# Shaping a minibinder's interface with a DUF305 protein

The surface to be covered on this DUF305 domain-containing protein is largely helical, with loops alongside. It is rich in methionine and alanine, with charged and polar side chains scattered among them. The binder is a 69-residue miniprotein with two helices.

Target sequence: MKRFTFSLFALGLLVASPALAQDHSGHAAGMAHDKTSAAYMEAMKRMDAAMASAPMSGKPGVDFAEMMIPHHQSAIDMAKAYLESGENDPTITKIARDVVASQEREIAELRDWLKAHGGQ

Starting binder sequence: GLEEMLESVFEMMDNQEIWYANSLKNLRKNGTPEQIAGAQAMFEDFMAEYRAMAEELERLIAEERARQS

All structures and outcomes here are computed rather than measured, with each mutation judged by how a structure predictor scores the interface. Every round mutates the parent, meaning the best design so far, and is compared with it.

## Along the binder's helices

Round 1 makes Q16T/Q40R, replacing a glutamine on each helix. Neither has known partners, because the starting binder cannot be placed reliably on the target. By the score, the variant is level with the parent, which stays. Its placement is also uncertain, so there are no contacts to interpret.

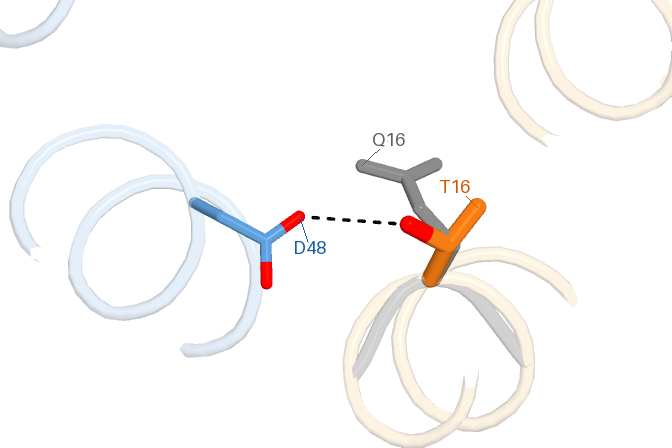
Q16T near target Asp48, with the old binder overlaid on the new pose; the old side chain is gray, the new one orange and target residues blue. In every panel, a dashed line is a polar contact in that particular model; the text counts only contacts that most of the models share.

Round 2 tries E64A, trimming a second-helix glutamate that likewise has no assignable partner. The score is essentially unchanged, and the mutation is dropped. Removing this charge leaves the binding mode unresolved.

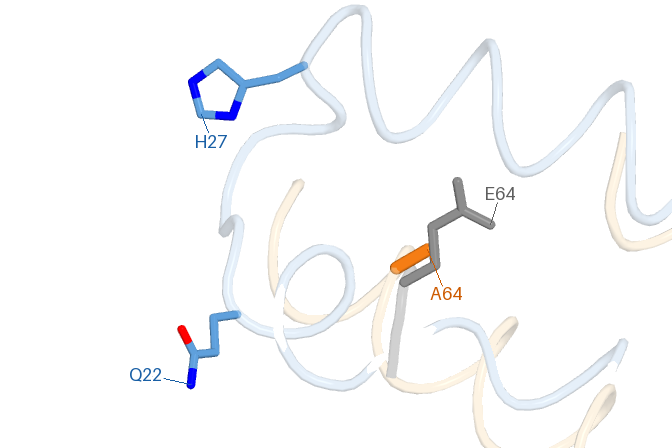
E64A, shown with target Gln22 and His27.

Round 3 combines M12D/S23H/D45W, at positions whose contacts are still undefined. The result is inferior by the score and is discarded. No dependable pose emerges to show which mutation is responsible.

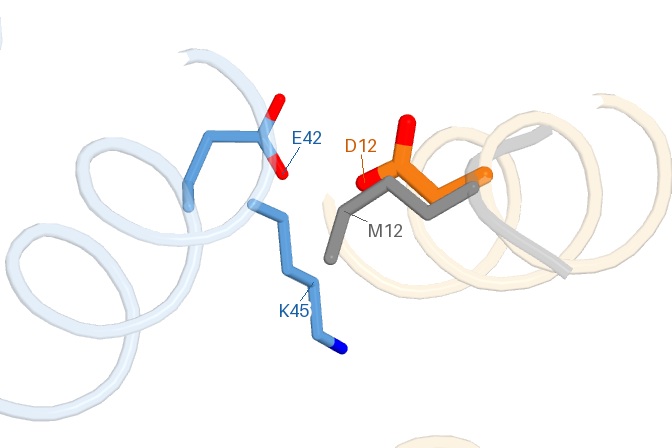
M12D near target Glu42 and Lys45, with the old binder overlaid on the new pose.

## The target helix from Met41 to Ala52

Round 4 introduces M5H/N15L/F46K into the same unplaced parent. This variant is superior by the score and becomes the parent.

A defined pose now appears. Binder His5 rests against target Met31 and Met41, binder Leu15 lies on target Asp48 and Ala49, and binder Lys46 has no consistent partner. Leucine plausibly suits the small, nonpolar alanine better than asparagine does, but the three mutations arrive together and none can claim the gain.

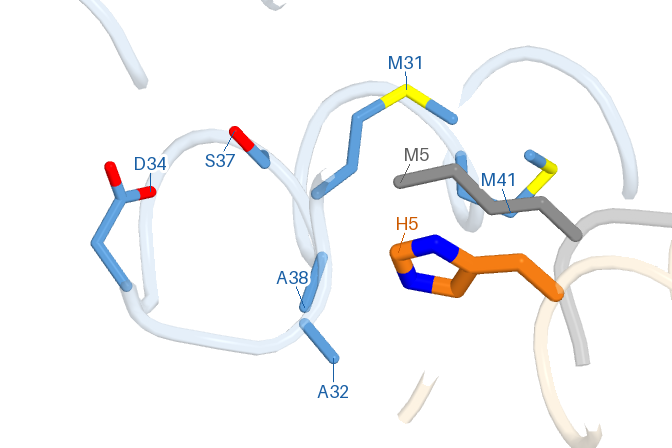
M5H among target residues including Met31, Ala38 and Met41.

Round 5 tests Q16E/A41Y. In the parent, Gln16 hydrogen-bonds to target Asp48, while Ala41 makes no lasting contact. The score rates the pair far inferior, and it is rejected. The binder loses its defined placement. Repulsion between the new glutamate and target Asp48 is a likely cause, although the bulky tyrosine could contribute.

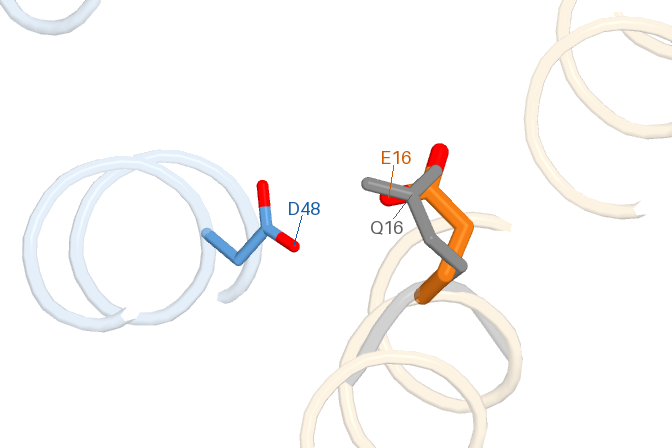
Q16E beside target Asp48, with the variant superimposed on the parent's pose.

Round 6 makes S8T, adding a methyl group to a binder serine that sits against target Met41. Threonine proves superior by the score and is carried forward.

Binder Thr8 touches both Met41 and Lys45 of the target, probably because the methyl adds nonpolar surface between these long side chains. The pose also moves: binder Ile18 gains target Ala52, while binder Met12 leaves target Asp48. Some of the benefit may therefore arise away from the mutated site.

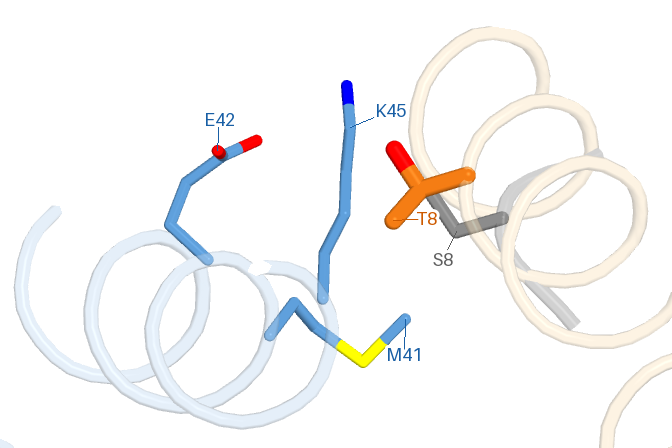
S8T with target Met41, Glu42 and Lys45.

In round 7, the mutations are L15M/Y50W. Binder Leu15 covers target Asp48 and Ala49, and binder Tyr50 both leans on and hydrogen-bonds to that aspartate. The variant is far inferior by the score, so the parent stands. No reliable pose remains. Tryptophan is larger than tyrosine and lacks its hydroxyl, while methionine is more flexible than leucine, so either might spoil the fit around target Asp48.

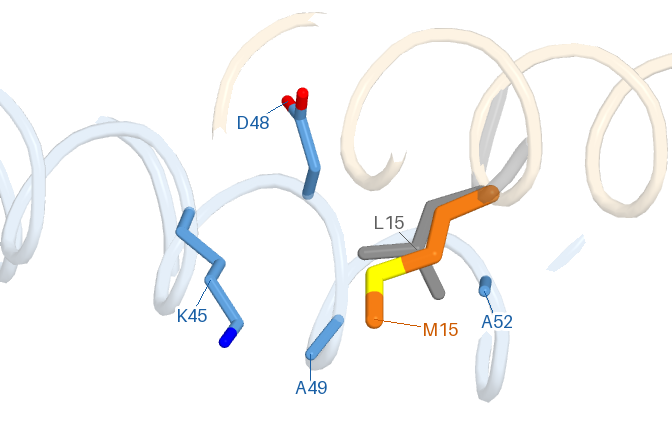
L15M near target Lys45, Asp48, Ala49 and Ala52, with the variant placed in the parent's pose.

## Toward the two ends of the interface

Round 8 reverses a charge with E56R, at a binder glutamate with no persistent target contact. The score finds it neither superior nor inferior, and the parent is retained. The arginine finds no partner either. The pose shifts, taking binder Leu2 and His5 off target Ala32 and binder Leu60 off target Ala29, which suggests that these outlying contacts matter little.

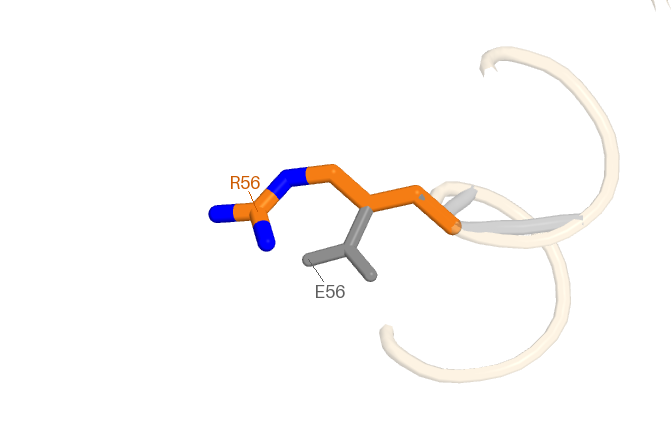
E56R, with the old binder overlaid on the new pose and no target residue near enough to draw.

Round 9 pairs G1P/L27V. Binder Gly1 only grazes target Ala32, whereas binder Leu27 nestles against target Met56. By the score this design is inferior by a wide margin, and it is set aside. Its position on the target becomes uncertain. Valine is shorter than leucine and less suited to a helix, so it may fail to reach the methionine, though an effect of the proline cannot be excluded.

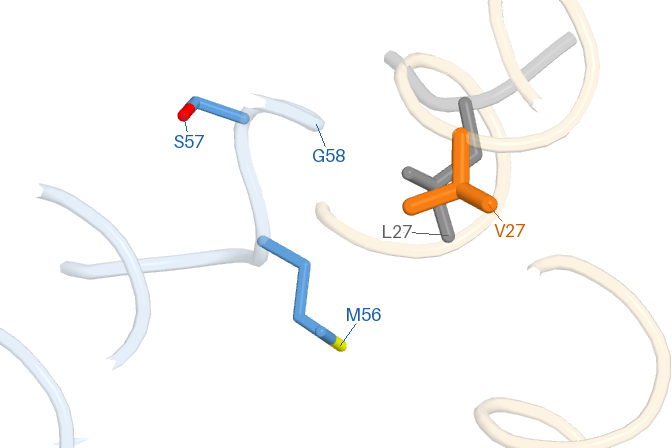
L27V by target Met56, Ser57 and Gly58, with the variant superimposed on the parent's pose.

Round 10 applies Q40R/L57F to two second-helix residues, neither in regular contact with the target. The combination ranks as superior by the score, and both mutations enter the parent.

Binder Phe57 now reaches target Met41, while Arg40 remains unengaged. As the pose adjusts, binder His5 gains target Ser37 and binder Glu11 gains target Lys45, and the same outlying contacts as in round 8 disappear. Aromatic rings pack well against methionine, making phenylalanine the likelier contributor, but it is not tested alone.

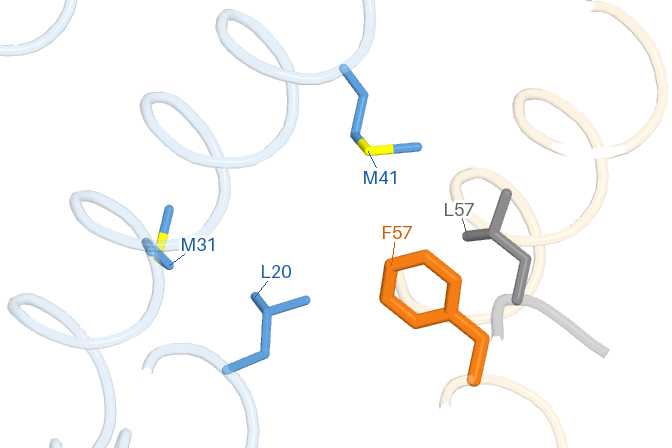
L57F with target Leu20, Met31 and Met41.

## Target Asp48 and the loop around Met56

Round 11 uses Q16F to replace the binder glutamine that hydrogen-bonds to target Asp48. The mutant is inferior by the score and is not kept. Phenylalanine merely brushes target Met51, and a shift in pose separates binder His5 from target Ser37. The ring seems to offer little packing in return for placing a bulky, nonpolar group beside a carboxylate.

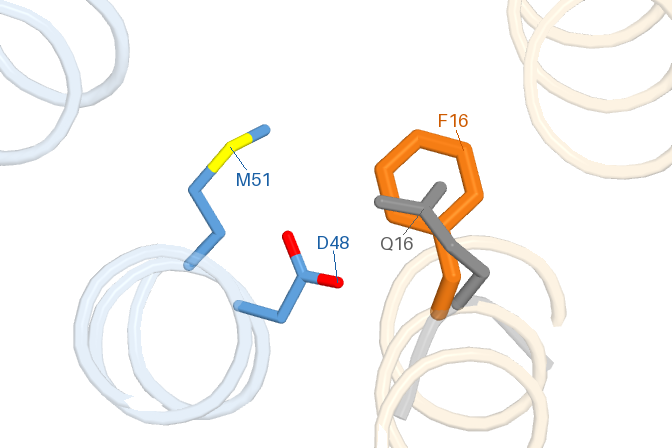
Q16F near target Asp48 and Met51.

Round 12 makes N22G, removing a binder side chain that lies against target Pro55. The score places the variant as superior, and it becomes the parent. Gly22 has only marginal contact with the proline, and nothing new forms elsewhere, so the contacts do not explain the gain. Glycine usually costs helix stability, but here it may relieve crowding against the target loop.

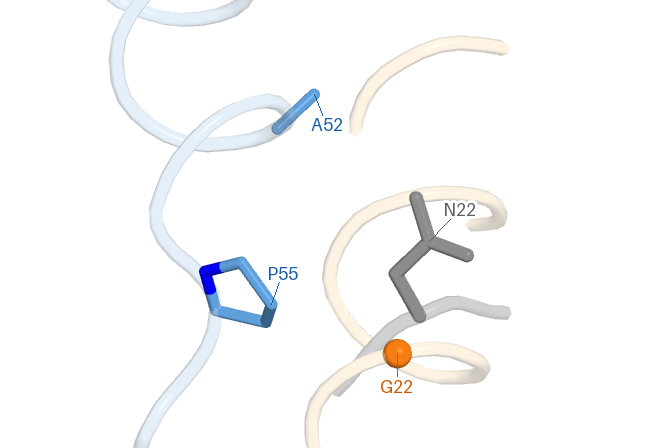
N22G beside target Ala52 and Pro55.

Round 13 installs two tryptophans with N26W/M42W. Binder Asn26 hydrogen-bonds to the backbone of target Met56, and binder Met42 meets target Met67. The outcome is far inferior by the score, leaving the parent in place. The variant cannot be positioned with confidence. Losing the asparagine's hydrogen bond could account for this, as could a lack of room for either large ring.

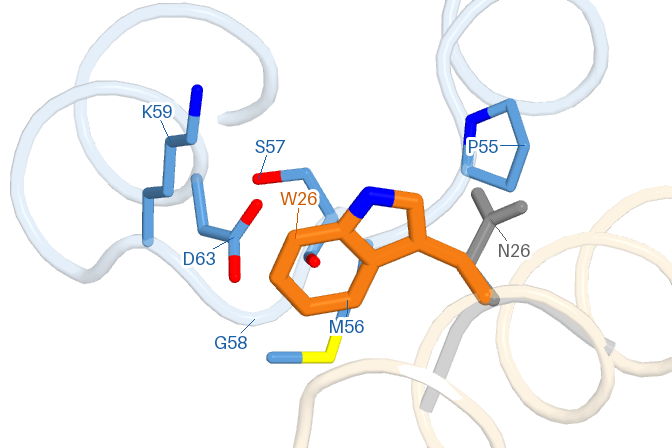
N26W near target Pro55 through Lys59 and Asp63, with the variant placed in the parent's pose.

## The rim and center of the interface

Round 14 tries E17Q/E56R. Binder Glu17 has no stable partner, while Glu56 in the current parent touches target Leu11. Variant and parent are comparable by the score, and neither mutation is adopted. Gln17 stays unengaged, and Arg56 just skims target Val15. As in round 8, the charge at binder position 56 appears unimportant.

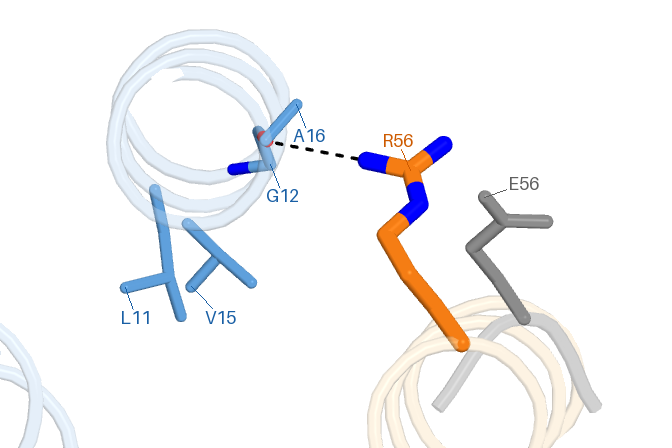
E56R with target Leu11, Gly12, Val15 and Ala16.

Round 15 brings Q16T/R67W. Binder Gln16 still hydrogen-bonds to target Asp48, and binder Arg67 makes glancing contact with target Gln22. Superior by the score, this variant takes over as parent.

Binder Trp67 settles against target Ser25, and Thr16 scarcely reaches target Asp48. In the shifted pose, binder Lys46 forms a salt bridge with that aspartate. This new pairing may compensate for the lost hydrogen bond, a replacement not seen with phenylalanine at position 16. The tryptophan could also drive the gain, however, and Q16T brings no evident benefit in the unplaced design of round 1.

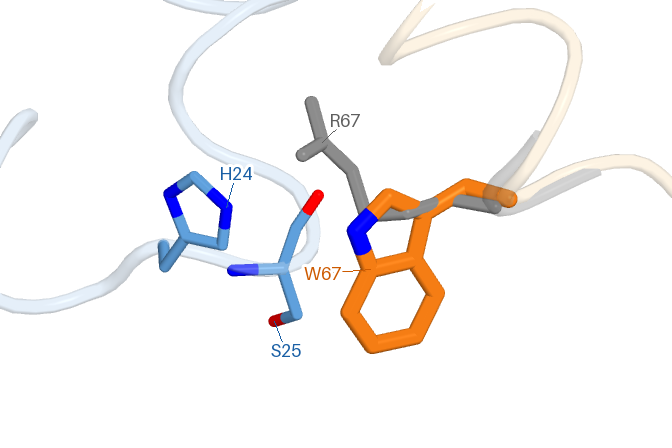
R67W near target His24 and Ser25, with the old binder overlaid on the new pose.

## Beside target Ala32 and Pro55

Round 16 gives side chains to two binder glycines through G1F/G22V. Gly1 lightly touches target Ala32, and Gly22 does the same to target Pro55. The score marks the variant as far inferior, and it is abandoned. It has no trustworthy pose. Branched valine may crowd the proline, but its effect cannot be separated from that of the terminal phenylalanine.

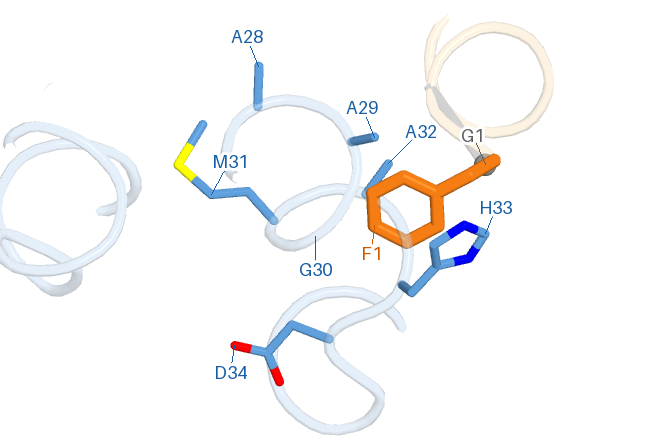
G1F near target Ala28 through Asp34, with the variant superimposed on the parent's pose.

Round 17 makes G22F alone, at the binder glycine that grazes target Pro55. Phenylalanine is far inferior by the score, so glycine stays. This single mutation is enough to erase the defined pose. With glycine outranking both asparagine and phenylalanine, and valine appearing in a rejected pair, the simplest inference is that the binder helix has little room beside this loop.

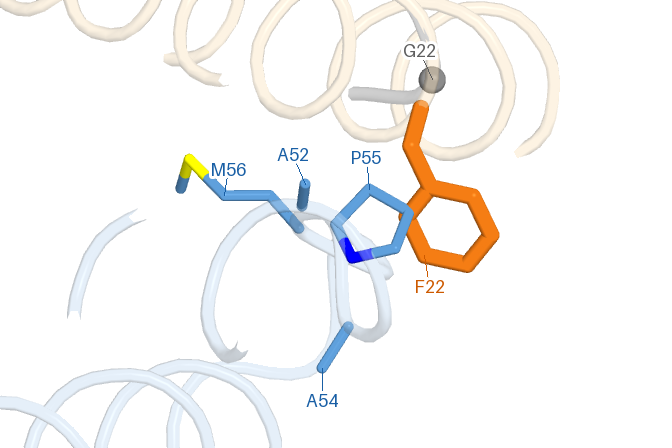
G22F near target Ala52, Ala54, Pro55 and Met56, with the variant placed in the parent's pose.

## The whole interface

The best design is the one from round 15, carrying M5H/S8T/N15L/Q16T/N22G/Q40R/F46K/L57F/R67W. It is far superior to the starting binder by the score, and its interface is predicted with confidence.

Final binder sequence: GLEEHLETVFEMMDLTEIWYAGSLKNLRKNGTPEQIAGARAMFEDKMAEYRAMAEEFERLIAEERAWQS

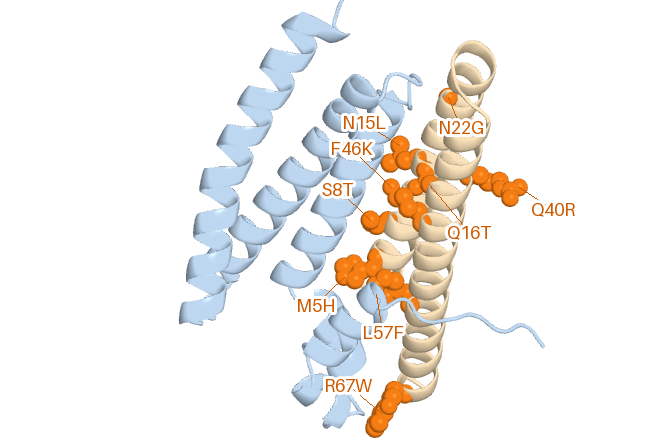
The final complex, with the target pale blue, the binder pale orange and side chains that differ from the start as orange spheres.

The predictions favor a binder that covers the target's methionines with nonpolar surface. Binder Thr8, Met53 and Phe57 gather around target Met41, and threonine is preferred to serine at position 8. Binder Met12 and Tyr50 cover target Met44, binder Trp19 spans target Met51 and Met56, and binder Leu27 and Met42 meet target Met56 and Met67, respectively. Aliphatic side chains at binder positions 15 and 18 suit target Ala49 and Ala52.

The favored design also supplies partners for the target's polar groups. Target Asp48 receives a hydrogen bond from binder Tyr50 and a salt bridge from Lys46, while target Lys45 pairs with binder Glu11. Along the loop, binder Ser23 and Asn26 hydrogen-bond to the backbone of target Met56, and binder Gln35 to that of target Gly58. At the rim, binder His5 and Trp67 rest on target Ala38 and Ser25. Most of these roles are read from the modelled complex and are not isolated by single mutations.

The predictions argue against bulk at binder position 22, where glycine does best, and against phenylalanine or, less certainly, a negative charge at position 16, where a modest, neutral polar side chain fits. Paired mutations also suggest caution in replacing binder Leu15, Asn26, Leu27, Met42 or Tyr50. As modelled, this target favors snug packing on its methionines, complementary partners for Lys45 and Asp48, and clearance beside Pro55.